Engineer: The target is flavin reductase from Micromonospora: MSVPDHGIRLRRSPYRRVSREHVAARPSWRCRVCGAPWPCSPARLALLTEYRGHRTNLLMYLAALMLEAAGQLPPTAAPTLATRFLTWARRPSSPDWHP

The starting antibody Fv, numbered sequentially along each chain, is: VH: EVQLVESGGGLVQPGGSLRLSCAASGFTISLGFMNWVRQAPGKGLEWVGEILAVPLWETTHYAESVKGRFTISRDDSKNSLYLQMNSLKTEDTAVYYCARRQPDPRSYLGFHSYLDPWGQGTTVTVSS VL: DIVMTQTPLSLSVTPGQPASISCKSSQSLLFRGRFNYLNWVLQKPGQSPQRLIYEASNRASGVPDRFSGSGSGTDFTLKISRVEAEDVGVYYCMQDQPFITFGQGTKLEIK

Predicted starting complex, target first:
């Protein structure tokens, strides 16, 4: 997507100056950098890149985090947690997905 | 406080069957990544298999030496893990441990895990 | 699938002296330049196995700082800077990428 450049305001974002990894704050489970519900888009990309070829290990990690989040988030969040934490990490490109 | 206790070991003849149990306390077993590991007399540790946590559909995975003969399951109402062993061979003689694989979420972007806790083990002897 | 090879298989050490155990994997355990899927486990005589080191170099809770792990990729080392009598047992390296394989074990004895 191409967005017109507003110049200095976009280049001086506070999140760019924080120099923090896109990790979840507890107990809110919002990204410490961008404020979006974690895993945010940059965190998802980083995790998929880091775990390339190791998808089962990624899914194990995300499941553990999902279970922690389930204990900290309001009960009304429970139905959405699998989609939020796991579904985007499944590998749809191969019909014989395996660890 | 977190504890695993195995039971159900004993003497069985080749070709027989046996079911091992592992009772968990201090955590909910269906939310764990649960493993069986065995140790033949005078030998090293050998991984037997793993059942993944409920969010990963409790899929099961086995060492080639036991695939097709052993089945891992669990029962949430009893907070227990099971190993069903069929078509037993003398080389299945071992102490069988259950152990939890625990991811440490404090890693900043990584995943690492280790087996903790381990049970005390239950002995299976397959002999004529 | 992944073969874990330990050397030596047996080690006899005078108390207070260092010990070193090598573990080699048939495939790289290094994950994106950051993690190694490599763990160390100790089994003391007559006991069930217990955690020692995870992610190649991180000591589990309660493990004395005389234990250190190092290495990356396919070559890993466990060191004990000064061996004590309580360190007797069998040390195993273990990979978990994603399922578990153990090395043969290294028996540490005290002279």
């Amino acid at each position: 997507m191409s967005v017109p450049d507003h110049g200095i305001r976009l280049r001086r974002s506070p999140y760019r100056r924080v120099s923090r990894e896109h990790v979840a704050a507890r107990p809110s489970w919002r990204c410490r950098v961008c404020g979006a519900p974690w895993p945010c888009s940059p965190a998802r990309l980083a995790l998929l890149t880091e775990y390339r070829g190791h998808r089962t290990n990624l899914l194990m990690y995300l499941a553990a985090l999902m279970l922690e989040a389930a204990g900290q988030l309001p009960p009304t969040a429970a139905p959405t947690l699998a989609t939020r934490f796991l579904t985007w990490a499944r590998r749809p490109s191969s019909p014989d997905w395996h660890p | 406080e977190v504890q695993l206790v195995e039971s159900g070991g004993g003497l069985v003849q080749p070709g027989g069957s046996l079911r091992l149990s592992c009772a968990a306390s201090g955590f909910t077993i269906s939310l764990g990544f649960m493993n069986w590991v065995r140790q033949a007399p005078g030998k090293g540790l050998e991984w037997v298999g793993e059942i993944l946590a409920v969010p990963l559909w409790e899929t099961t995975h086995y060492a080639e030496s036991v695939k097709g003969r052993f089945t891992i399951s669990r029962d949430d109402s009893k907070n227990s893990l099971y190993l069903q062993m069929n078509s037993l061979k003398t080389e299945d003689t071992a102490v069988y441990y259950c152990a939890r694989r625990q991811p440490d979420p404090r890693s900043y972007l990584g995943f690492h895990s280790y087996l903790d806790p381990w049970g005390q083990g239950t002995t299976v002897t397959v002999s004529s | 699938d992944i073969v874990m090879t330990q050397t030596p298989l047996s080690l006899s050490v005078t108390p207070g002296q260092p010990a070193s155990i090598s573990c080699k994997s048939s495939q790289s355990l290094l994950f994106r330049g950051r993690f190694n899927y490599l763990n160390w486990v100790l089994q003391k005589p007559g006991q069930s196995p217990q955690r020692l080191i995870y992610e190649a170099s991180n000591r589990a809770s309660g493990v004395p700082d005389r234990f250190s792990g190092s290495g990356s990729g396919t070559d890993f080392t466990l060191k004990i800077s000064r061996v004590e009598a309580e360190d007797v047992g069998v040390y195993y390296c273990m990979q978990d990428q994603p399922f578990i394989t153990f090395g043969q074990g290294t028996k540490l004895e005290i002279k």

Analyst: All structures and binding outcomes here are computational predictions, not assay results.

Engineer: Does VH R101F with VH F111L impair binding?

Analyst: Yes, predicted binding is severely impaired. In the starting design, both CDR-H3 residues rest against target M60. VH F111 also touches target Y51 and Y61, and its backbone hydrogen-bonds to Y51. The candidate has no reliable pose, so contacts cannot show which mutation is responsible. The starting design remains the template, the best design so far.

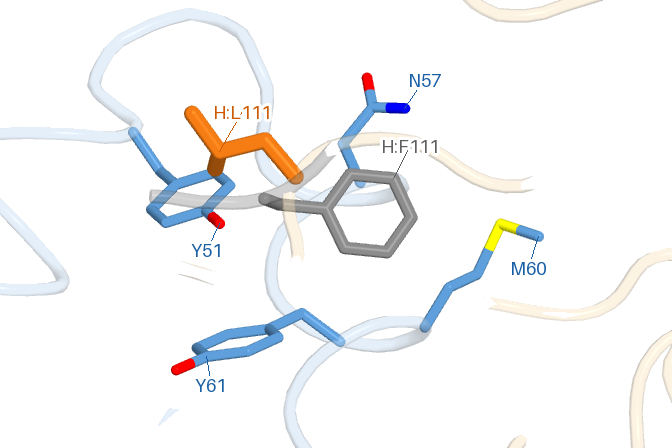
VH F111L near target Y51, N57, M60 and Y61, with the old side chain gray, the new one orange and target residues blue. In every panel, a dashed line is a polar contact in that particular model; some don't hold up in repeat predictions, and the text doesn't count them.

Engineer: True or false: VH P105W with VL P98L changes binding very little.

Analyst: False; predicted binding deteriorates sharply. VH P105 only grazes target R26, Y61, L65 and E68, while VL P98 lies against target T56. Again, no dependable pose emerges. Replacing rigid prolines with larger residues may disturb the CDR3 loops, though neither mutation can be blamed separately.

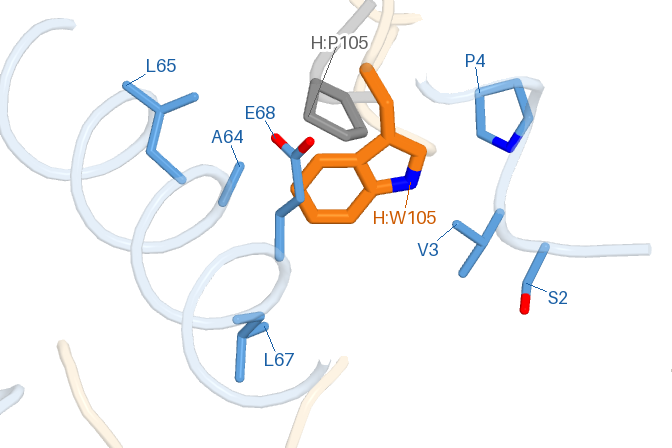
VH P105W with target residues including A64, L65, L67 and E68.

Engineer: Tell me if VH F111W compromises binding.

Analyst: No, predicted binding is intact. Tryptophan keeps the backbone hydrogen bond to target Y51 and the packing against Y51, M60 and Y61, and it also reaches N57. The site appears to accept either aromatic ring, with no reward for the larger one, so the template keeps phenylalanine.

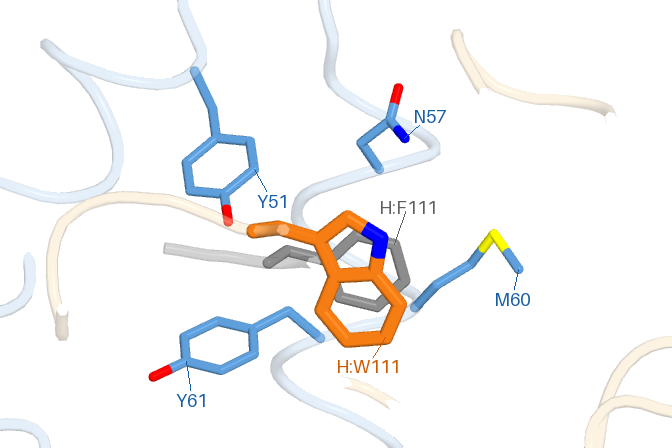
VH F111W beside target Y51, N57, M60 and Y61.

Engineer: Does VH L109W with VL R32D strengthen the hold on the target?

Analyst: No, modelled binding stays roughly where it was. VH L109 skims target E21, L47, Y51 and Y61, whereas tryptophan settles against S19 and E50. In CDR-L1, VL R32 hydrogen-bonds to the target T49 backbone and touches E50, but sits near the positive target R52. Aspartate loses that bond and meets a like charge of its own in E50. The pose shifts, and VH F111 stops packing against target Y51. Gains and losses may cancel, and neither mutation is kept.

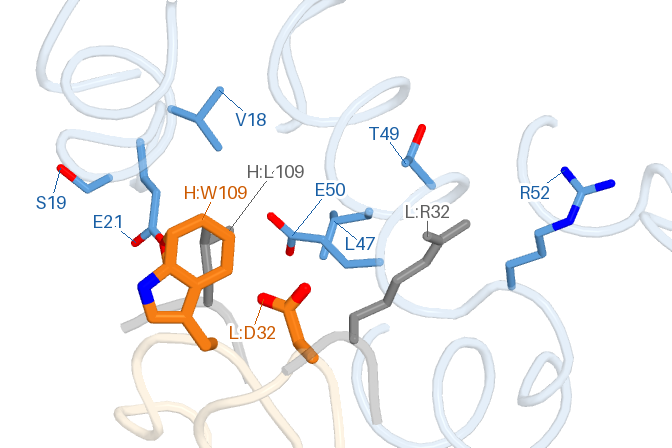
VH L109W and VL R32D with target residues including S19, T49, E50 and R52.

Engineer: In short, what is the expected effect of VH R101K with VH P103Y?

Analyst: They are expected to diminish binding. Lysine gives up arginine's contact with target M60, while tyrosine leans on M60 instead of proline's partner, target A64. VH F111 loses its hydrogen bond to target Y51 and its M60 contact, and VL Y37 leaves target N57. The disturbance seems to spread beyond the mutated positions, and the template stands.

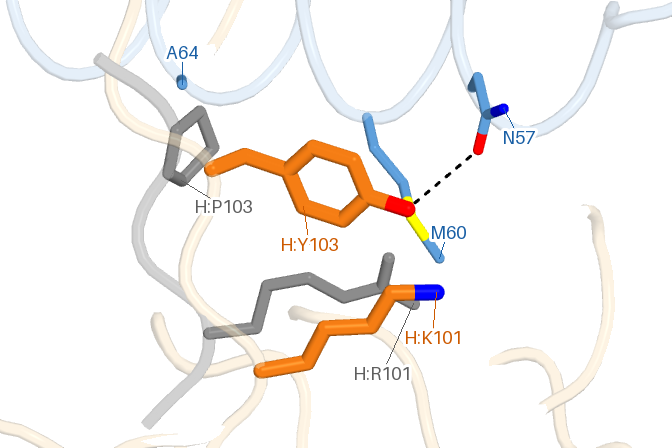
VH P103Y and VH R101K near target N57, M60 and A64.

Engineer: Does VH P55L with VL R34N impair binding?

Analyst: No; binding is predicted to be left intact. VH P55, in CDR-H2, covers target M66 and L67, while leucine meets only L67. VL R34 just brushes target E50, and asparagine finds no lasting partner. The candidate adopts a different pose, so this says little about how leucine fits the original one. Neither mutation carries forward.

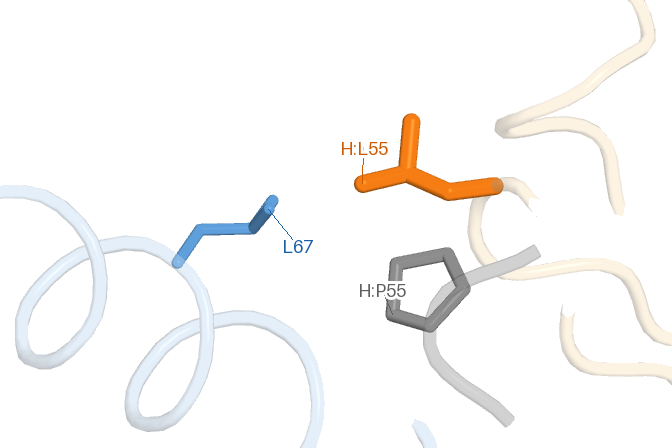
VH P55L beside target L67, with the old binder overlaid on the new pose.

Engineer: True or false: compared with the template, VH W57Y with VH P103V changes binding very little.

Analyst: False; predicted binding improves. VH W57 has no stable contact, but tyrosine lies against target R90, and aromatic rings pair well with arginine. Valine preserves proline's contact with target A64, a small nonpolar partner on a helix. VH F111 gains target N57 but loses its hydrogen bond to Y51, VL R32 loses its bond to target T49, and VL Q97 stops packing against target H54. The new packing may outweigh those losses, though the credit belongs to the pair. This candidate becomes the template.

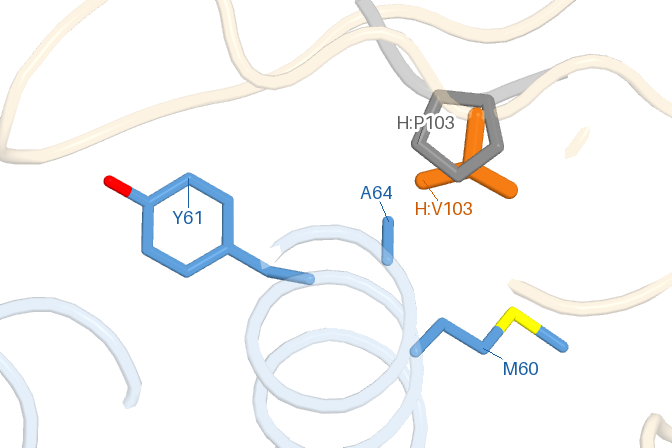
VH P103V near target M60, Y61 and A64.

Engineer: Tell me if VL R32N compromises binding.

Analyst: It doesn't; it strengthens predicted binding. In this template, arginine touches target E50 and hydrogen-bonds to its backbone. Asparagine does both and adds a hydrogen bond to the E50 side chain. A short, neutral amide plausibly fits this polar spot better than a long, flexible cation. VL N32 joins the template.

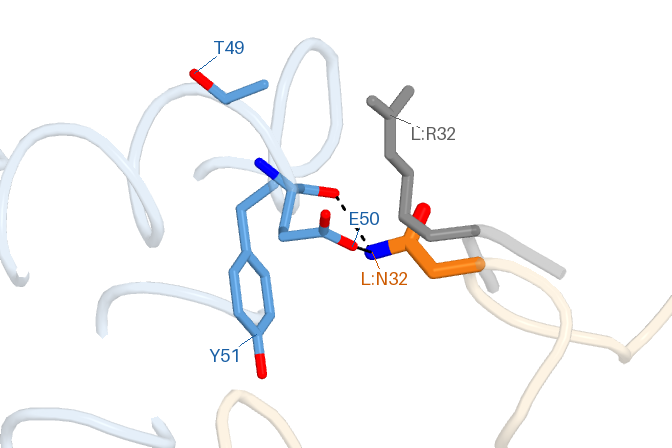
VL R32N beside target T49, E50 and Y51.

Engineer: Does VL N32S strengthen the hold on the target?

Analyst: No, computed binding stays about level. Serine retains the hydrogen bond to the target E50 side chain but loses the backbone bond and the packing, while neighbouring VL F31 picks up contact with E50. The side-chain bond that serine and asparagine share may be what matters. Asparagine stays.

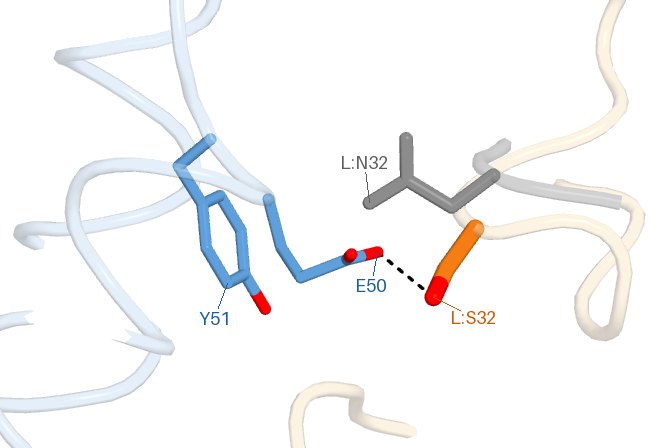
VL N32S beside target E50 and Y51.

Engineer: What is the expected effect of VH Y108G with VL N32R?

Analyst: The pair is expected to diminish binding. VH Y108 rests on E21 and V23 in a target loop, and glycine has no side chain to do so. Its backbone hydrogen-bonds to target Y61, but VH S107 loses its own bond there. The restored VL arginine forms a salt bridge with target E50 in place of asparagine's hydrogen bonds. That reverses a favorable mutation, so the cost of the missing ring alone is unclear. Both mutations are dropped.

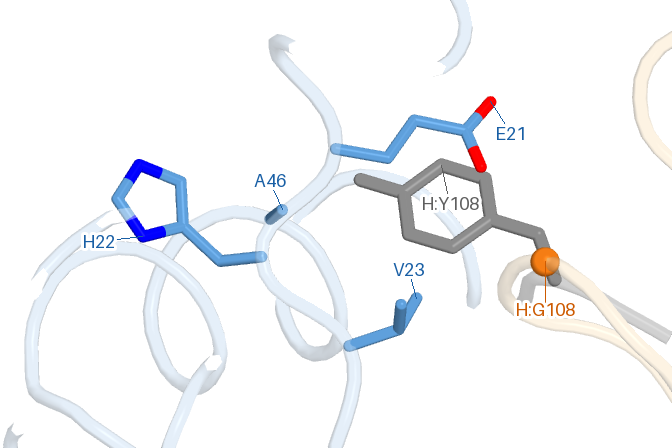
VH Y108G near target E21, H22, V23 and A46.

Engineer: Does VH V54F impair binding?

Analyst: Yes, modelled binding is impaired. Valine makes no consistent target contact, and phenylalanine only grazes target M66 and L67. VH P55 gains target L86, but VH L56 loses target M60. The ring probably nudges CDR-H2 out of a useful hydrophobic fit while adding little itself. Valine stays.

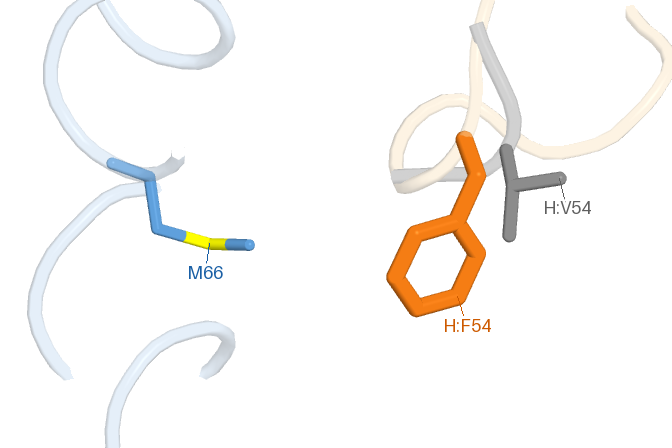
VH V54F beside target M66.

Engineer: True or false: VH L31R with VH S107W changes binding very little.

Analyst: False; computed binding improves. In CDR-H1, arginine lies against target L67 as leucine did, presumably using the nonpolar stretch of its side chain. Tryptophan keeps serine's backbone hydrogen bond to target Y61. These unchanged contacts do not explain the gain or single out either mutation. Both enter the template.

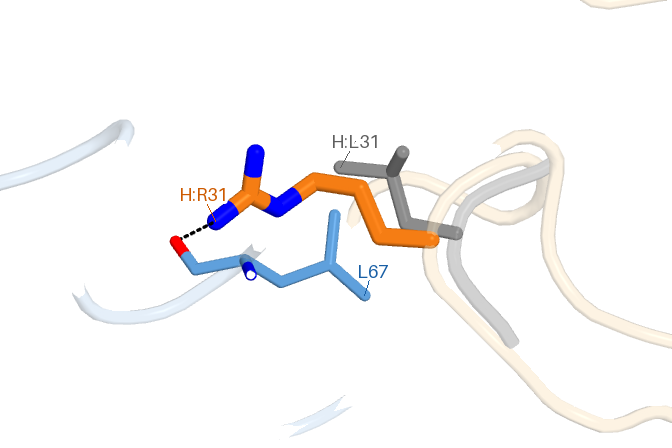
VH L31R beside target L67.

Engineer: Tell me if VH R101K alone compromises binding.

Analyst: Yes, predicted binding is badly compromised. Arginine presses against target M60, which lysine hardly reaches. VL F99 also loses target T56, and new contacts from VH Y108 to target H22 and from VL Q97 to target N57 do not compensate. Since the charge is conserved, arginine's length and flat guanidinium group likely matter, perhaps both for covering methionine and for supporting nearby loops. Arginine stays.

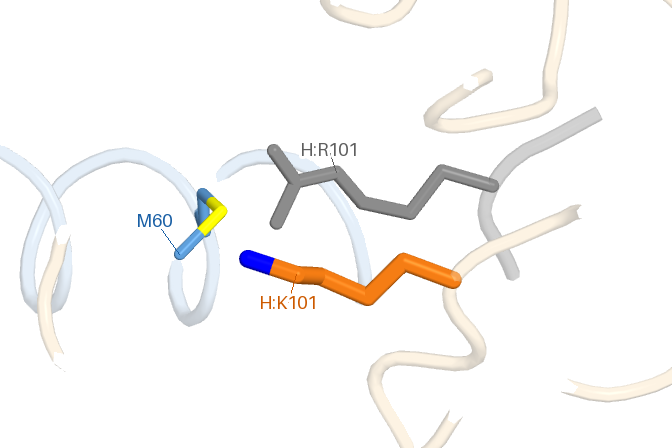
VH R101K beside target M60.

Engineer: Does VH P105M with VL F99A strengthen the hold on the target?

Analyst: No, modelled binding gets much weaker. VH P105 now nestles against target Y61, A64 and L65, and methionine keeps only Y61 and L65. Alanine loses the contact that VL F99 makes with target T56. The pose shifts: despite some new packing elsewhere, VH V103 leaves target M60 and A64, and VH W107 loses its hydrogen bond to Y61. Lost proline rigidity, the missing ring or both could be responsible. The template is unchanged.

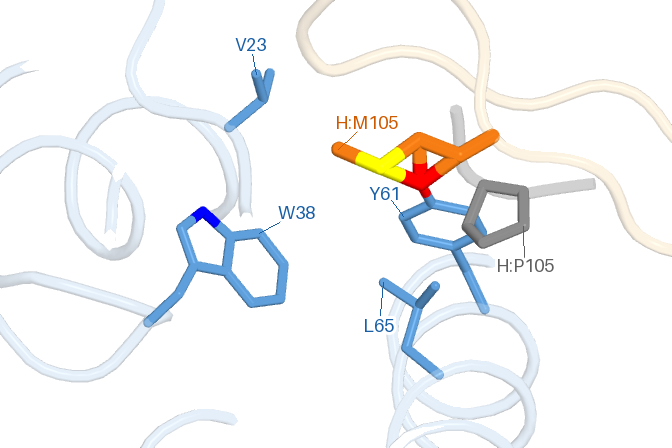
VH P105M near target V23, W38, Y61 and L65, with the old binder overlaid on the new pose.

Engineer: Briefly, what is the expected effect of VH R101K with VH Y108R?

Analyst: They are expected to diminish binding greatly. Lysine again scarcely meets target M60. VH R108 trades tyrosine's packing against target E21 and V23 for salt bridges to E21 and E50. The pose shifts, VH V54 takes over target M66 and L67 from VH P55, and that proline loses its backbone hydrogen bond to target R90. Lysine alone already causes a large predicted loss, so the salt bridges fail to rescue it but are not necessarily harmful. Neither mutation is kept.

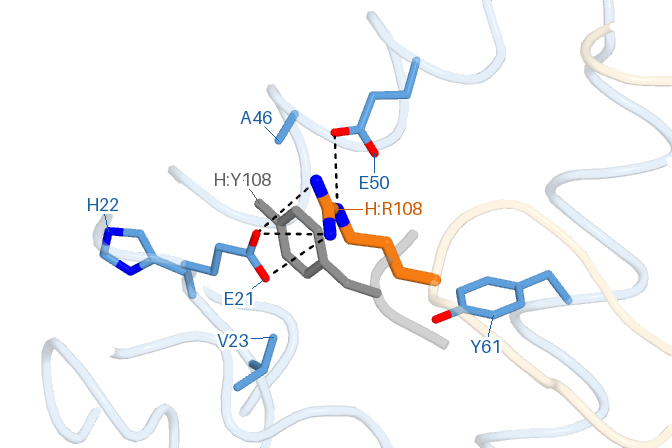
VH Y108R with target residues including E21, V23, E50 and Y61.

Engineer: Does VH R31G with VH Y57F impair binding?

Analyst: No; predicted binding is about the same. Glycine keeps only a trace of arginine's contact with target L67. Phenylalanine retains target R90 and adds L59 and L86, which suit a nonpolar ring. However, VH P55 loses target L67 and its bond to R90, and VH L56 loses target M60. These changes may offset each other, and the template stands.

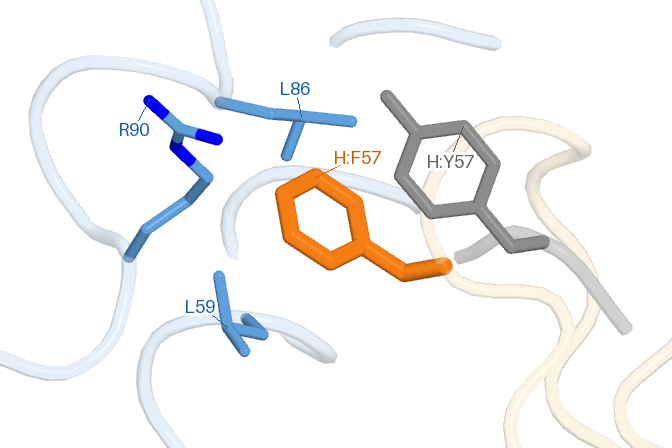
VH Y57F near target L59, L86 and R90.

Engineer: Which design is best overall?

Analyst: The template carrying VH L31R, W57Y, P103V and S107W with VL R32N. Its predicted binding is far better than the starting design's, and its interface is modelled with confidence: VH: EVQLVESGGGLVQPGGSLRLSCAASGFTISRGFMNWVRQAPGKGLEWVGEILAVPLYETTHYAESVKGRFTISRDDSKNSLYLQMNSLKTEDTAVYYCARRQVDPRWYLGFHSYLDPWGQGTTVTVSS VL: DIVMTQTPLSLSVTPGQPASISCKSSQSLLFNGRFNYLNWVLQKPGQSPQRLIYEASNRASGVPDRFSGSGSGTDFTLKISRVEAEDVGVYYCMQDQPFITFGQGTKLEIK

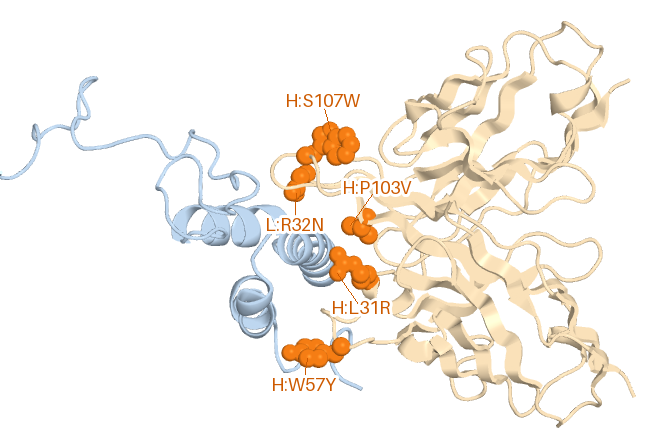
The whole final complex, with the target pale blue, the binder pale orange and side chains that differ from the start as orange spheres.

Engineer: What does this target want from a binder?

Analyst: The predictions favor close, largely nonpolar packing along the target helix from T56 to L67. Target M60 is central, covered by VH F33, L56, V103 and R101, and that arginine is the clearest side-chain requirement. VH P55 and P105 flank this patch, VH 111 accepts phenylalanine or tryptophan, and VL P98 and F99 cover target T56.

Around that core, they favor a short, neutral hydrogen-bond donor at VL 32 for target E50. Paired mutations also suggest tyrosine or phenylalanine at VH 57 for target R90. In the best design, VH Y108 meets target E21 and V23, while the backbones of VH W107 and L109 hydrogen-bond to target Y61.

They disfavor lysine at VH 101 and a bulky ring at VH 54. With less certainty about individual positions, they also disfavor replacing VH P105, VL P98 or VL F99. Added salt bridges are no assurance of better predicted binding when packing or hydrogen bonds are lost along the way.